Side-chain swaps in a minibinder against a MarR family regulator

The target is a MarR family winged helix-turn-helix transcriptional regulator from Actinomycetes: MVDLDMTASEINALGNLADGQSRTVSQVAALIGARPTTLTSVLDRLDKRELITRVTRAGDRRSVLIELTDTGRATADAIRRTLADLESRTLGDLPPEVVAGFYTVLDALIEDNR

The starting binder has 78 residues: SLRRRLQRLYRNLVKALLQYLANRHFRKAFRKRLREEGLDPILSEEEKARGQVEFAAQLDPFKNAFINGVLPKVDAAQ

The site spans the target's N-terminal region, a helix and loop around A29 to R35, and the C-terminal helical stretch from about T82 to R114. Binder helix 1 runs from target L4 and D5, past L86 and E87, to L106, I110 and R114. Binder helix 2 meets the target around A30 and R35 and along F102 to N113. All structures, and every gain, loss or tie described here, are computational estimates rather than measurements. Swaps always refer to the binder, and each design is compared with the best one so far, called the working design.

Y20R/F62A outperforms the starting design in silico. In helix 1, binder Y20 rests against target N16, whereas arginine only grazes target N12, G15, N16 and L83. In helix 2, alanine at 62 keeps the contact that phenylalanine makes with target L109. Binder Q19 and the backbone of binder A16 also gain hydrogen bonds to target N12. A flexible side chain in place of a rigid ring may let helix 1 settle closer, although this design cannot separate the two swaps. Both are carried forward.

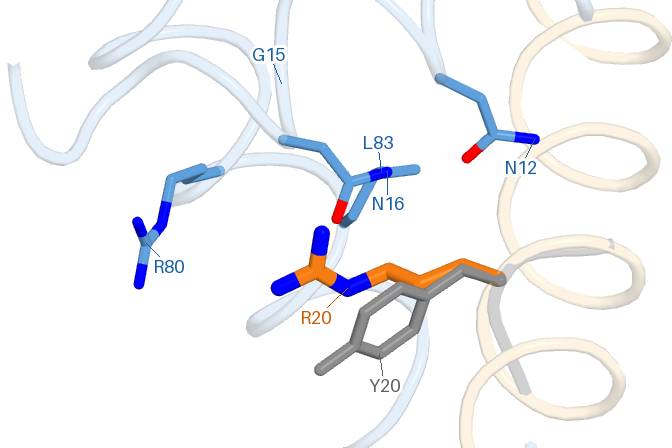
Y20R, with the old side chain in gray, the new one in orange, and target N12, G15, N16, R80 and L83 in blue. These views use one predicted model apiece and draw its polar contacts as dashes; some don't hold up in repeat predictions, and the text doesn't count them.

N12Y/Q58G underperforms the working design by a wide margin and is dropped. Binder N12 hydrogen-bonds to the backbone of target M6 and touches target T7, while binder Q58 hydrogen-bonds to target N113. The variant cannot be placed reliably on the target, so its contacts are unknown. Tyrosine may be too large to replace the short amide, and glycine both removes a polar side chain and tends to destabilize a helix.

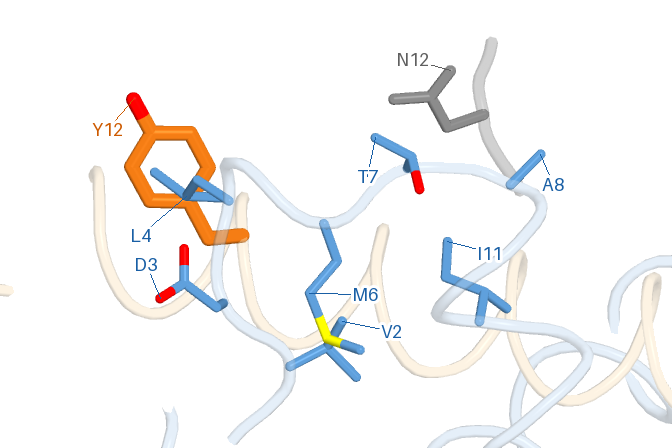
N12Y, overlaid on the earlier design's pose, near target L4, M6, T7, A8 and I11.

With R5E/A29I, the binder falls far behind in silico, and neither swap is kept. Binder R5 lies against target L4 and forms a salt bridge with target D5, and binder A29 sits against target I110. No dependable arrangement emerges for the variant. Glutamate would put a negative charge beside the target's aspartate, and branched isoleucine could crowd a space that suits a methyl group. Either could account for the loss.

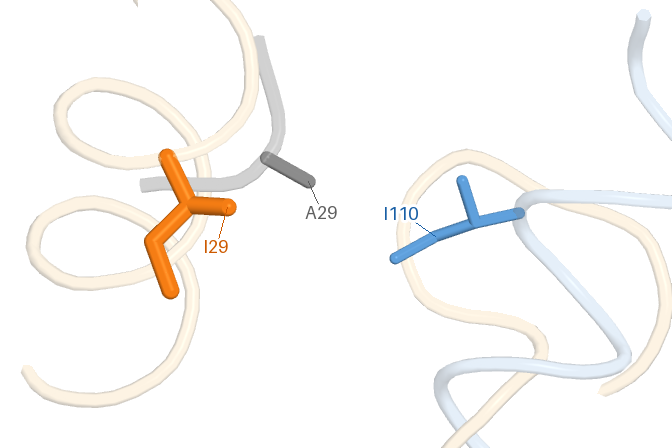
A29I beside target I110, with the variant superimposed on the earlier design's pose.

L59F performs on a par with the working design, which stays as it is. Leucine and phenylalanine at this helix 2 position both contact target L109, I110 and N113, though binder A56 loses its contact with target G33 in the variant. The patch appears to accept either hydrophobic side chain without rewarding the larger one.

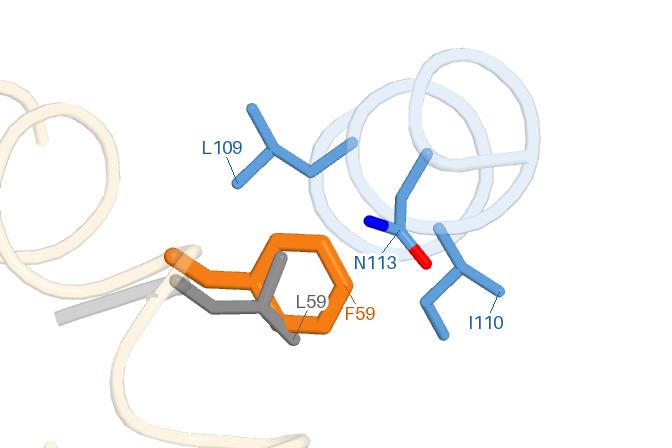
L59F with target L109, I110 and N113.

The next design, N12E/L17K, underperforms severely and is set aside. Its position on the target is uncertain, leaving only the original contacts as a guide. Glutamate lacks the amide NH2 with which binder N12 could donate a hydrogen bond to the backbone of target M6. Binder L17 lies against target L86 and E87, and although lysine might pair with that glutamate, it would also bring a charge up to a nonpolar leucine. The share of each swap is unresolved.

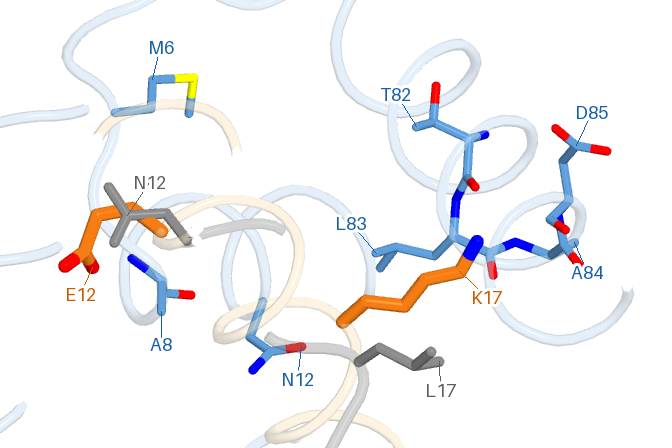
N12E/L17K, laid onto the earlier design's pose, with target M6, A8, N12 and T82 to D85.

R5F/L17F also falls far short in silico and is discarded, again without a trustworthy model of the complex. Phenylalanine at 5 might still cover target L4, but it cannot form the salt bridge with target D5. At 17 it preserves hydrophobic character while adding a wide, rigid ring beside target L86 and E87. Lost charge pairing, poor fit or both may be responsible.

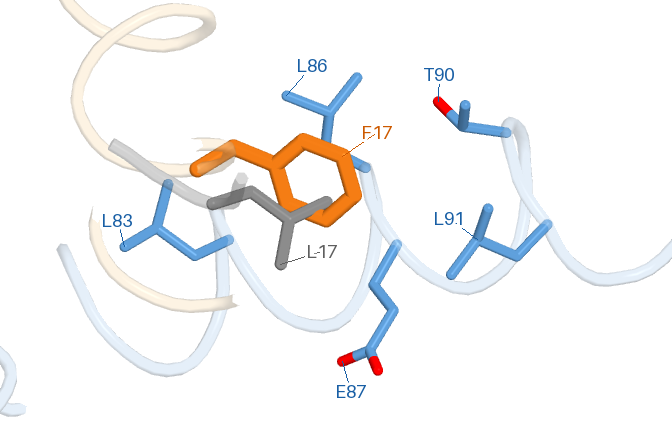
L17F among target L83, L86, E87, T90 and L91.

L9M makes little computed difference, and leucine stays. Both side chains touch target L4 from the early part of helix 1, while binder N12 loses its contact with target T7 in the variant. Methionine is similar to leucine in size and hydrophobicity, which probably explains the tolerance.

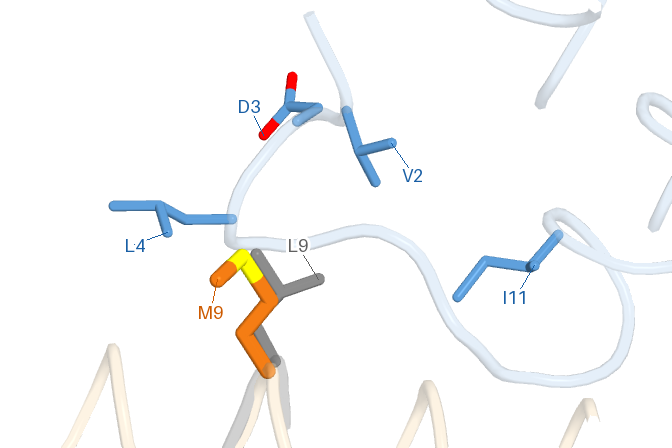
L9M near target V2, D3, L4 and I11.

L21I/Q52M outperforms the working design in silico and takes its place. Binder L21 contacts target F102, whereas isoleucine reaches target E87, L91, F102 and Y103. One helical turn away, binder L17 adds contacts with target L83 and L91. In helix 2, methionine at 52 trades a hydrogen bond to the backbone of target A30 for packing against the same residue. Polar contacts shift as well: binder N23 gains a hydrogen bond to the backbone of target L31 and loses one to target I32, and the bonds from binder A16 and Q19 to target N12 disappear. Better nonpolar packing plausibly outweighs these losses, but the credit belongs to the pair.

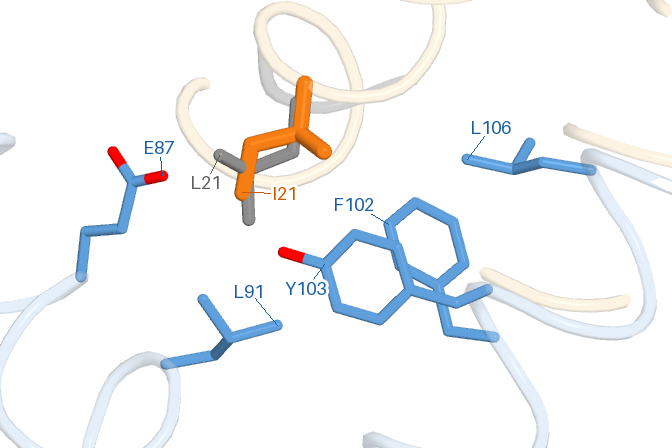
L21I with target E87, L91, F102, Y103 and L106.

For N12L/A16G, the computed result is a large loss, and the working design is retained. The variant has no reliable placement. Leucine resembles asparagine in size, but its side chain cannot hydrogen-bond to the backbone of target M6. Binder A16 nestles against target A8, I11 and N12, and glycine removes its methyl group while probably loosening the helix. Designs with tyrosine, glutamate or leucine at binder position 12 all fare badly, which points to a role for the asparagine, although each carries a second swap.

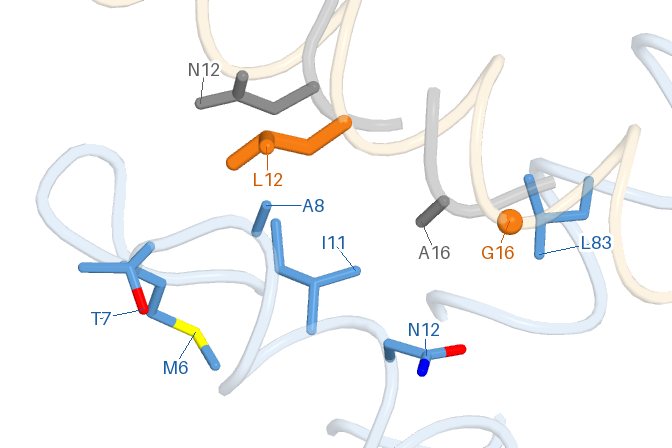
N12L/A16G with target M6, T7, A8, I11, N12 and L83.

R33A, on its own, underperforms in silico and is not adopted. In the working design, binder R33 hydrogen-bonds to the backbones of target I110 and N113 and to the N113 side chain, and it lies along target R114. Alanine makes no lasting contact, and farther along the interface binder L17 and I21 both lose touch with target L91. The reach and hydrogen bonding of arginine seem to secure this end of helix 1, despite the like charge on target R114.

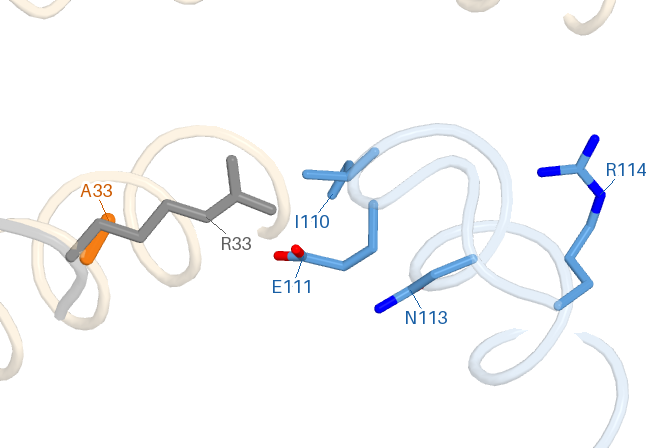
R33A opposite target I110, E111, N113 and R114.

N23F/A29F underperforms heavily, so both swaps are left behind. Binder N23 hydrogen-bonds to the backbones of target L31 and G33, while phenylalanine touches target I32 and G33 without those bonds. At 29, the new ring keeps the contact with target I110 and adds target E111. Meanwhile, binder L17 loses target L83 and L91, and binder I21 loses target L91. The two rings may leave backbone groups unpaired and pry helix 1 away from its hydrophobic partners.

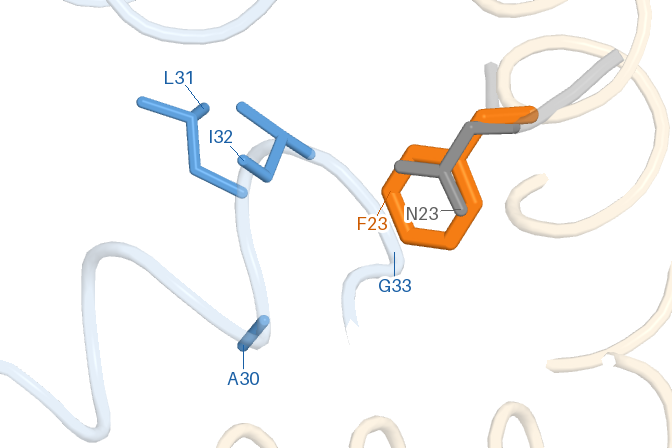
N23F beside target A30, L31, I32 and G33.

With the single swap A22F, the binder outperforms the working design in silico, and the swap is carried forward. Alanine and phenylalanine both contact target L106, but the ring can presumably cover more of that hydrophobic surface. Nearby, binder N23 regains its hydrogen bond to the backbone of target I32, and binder L59 picks up target I110. The gain comes even though binder L18 loses target F102 and binder L17 and I21 lose target L91. Contact with target L91 is therefore unlikely to decide these outcomes by itself.

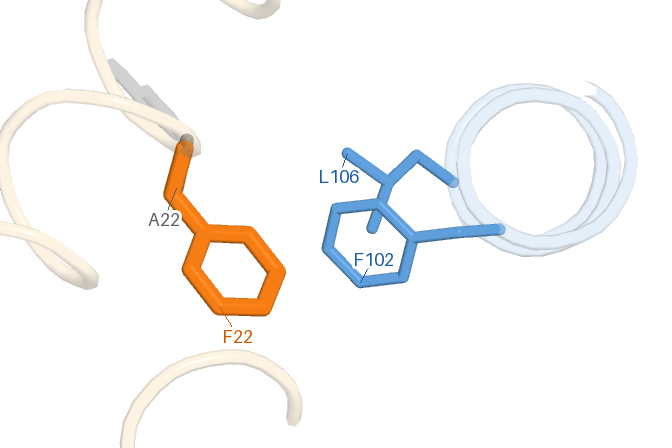
A22F with target F102 and L106.

K32E/L59F roughly ties with the new working design and is not kept. Neither lysine nor glutamate at 32 engages the target consistently, and phenylalanine at 59 meets target I110 and N113 just as leucine does. Binder E46 gains a hydrogen bond and packing with target T24, binder A49 reaches target S26, and binder A56 loses target G33. These peripheral changes bring no clear predicted benefit.

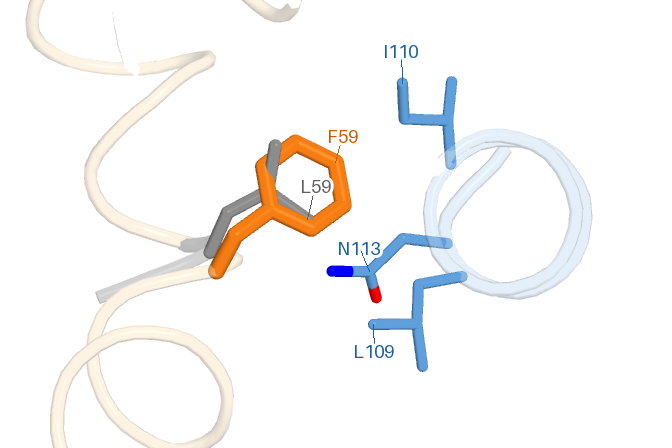
L59F, from the K32E/L59F design, with target L109, I110 and N113.

K32E alone is likewise neutral in silico, and lysine remains. This helix 1 position has no persistent partner on the target before or after the swap, which is probably why it tolerates a reversal of charge.

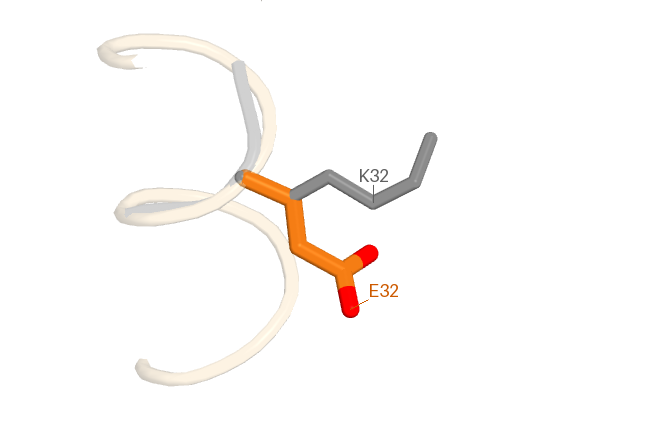
K32E, with no target residue near enough to be drawn.

Q19E/I21L underperforms by a large margin and is rejected. Binder Q19 only brushes target A8, S9 and N12, whereas glutamate hydrogen-bonds to target N12. Restoring leucine at 21 keeps target F102 but gives up target E87 and Y103. Elsewhere, the binder gains hydrogen bonds from its A16 backbone to target N12 and from its K63 to the backbone of target G33, plus a contact between its A49 and target Q27. Binder N12, N23 and R27 lose packing against target A8, I32 and L31, respectively. Together with L21I/Q52M, this suggests that isoleucine at 21 matters more than hydrogen bonds to target N12, though a penalty from the new charge at 19 cannot be excluded.

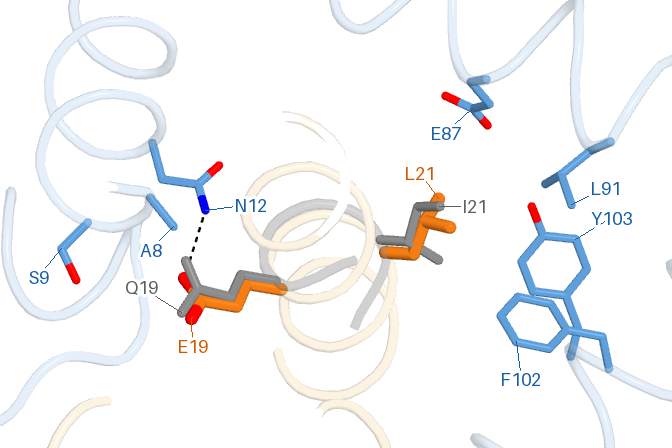
Q19E/I21L with target A8, S9, N12, E87, L91, F102 and Y103.

A62F, which restores the starting residue, leaves performance about level, so alanine is retained. Phenylalanine touches target L106 as well as L109. Binder L13 gains target L83 and binder A16 gains target N12, while binder L59 loses target N113. Size seems to matter little at 62, which hints that Y20R drives the gain of Y20R/F62A, although the surrounding sequence now differs and the light contacts of binder R20 offer no clear explanation.

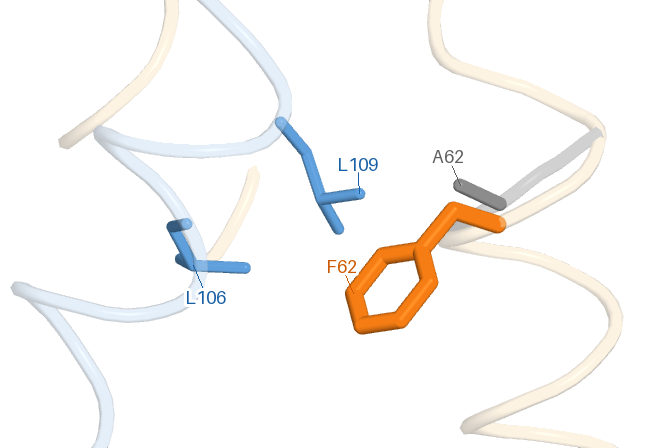
A62F next to target L106 and L109.

The best design overall is Y20R/L21I/A22F/Q52M/F62A, which far outperforms the starting binder in silico and has a confidently predicted interface: SLRRRLQRLYRNLVKALLQRIFNRHFRKAFRKRLREEGLDPILSEEEKARGMVEFAAQLDPAKNAFINGVLPKVDAAQ

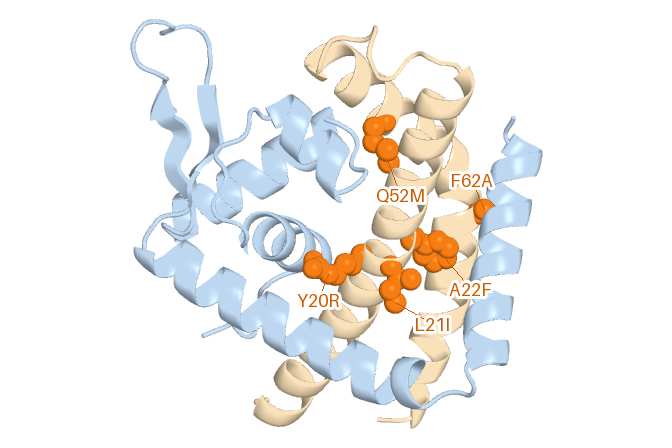
The whole final complex, with the target in pale blue, the binder in pale orange and the side chains that differ from the start as orange spheres.

Against this target, the predictions favor a long first helix with a hydrophobic center and polar anchors toward its ends. In the center, the clearest evidence is for a large aromatic side chain at binder position 22, against target L106. Isoleucine at 21, against target E87, F102 and Y103, and leucine at 17, against target L86 and E87, are supported by paired swaps, as are arginine at 20 and methionine at 52. Among the anchors, a single swap supports arginine at 33, near the target's C-terminus. Paired swaps suggest keeping arginine at 5 for target D5, asparagines at 12 and 23 for the target backbone near M6 and I32, and glutamine at 58 for target N113.

Alanine appears to suit the close approaches at binder positions 16 and 29. Positions 9, 59 and 62 accept the hydrophobic alternatives tried, and position 32 accepts either charge. The predictions disfavor designs that strip the polar anchors, put glycine into the interface helices, bring a charge or a ring to 17, or add bulk at 23 and 29, although most of these losses involve two swaps at once.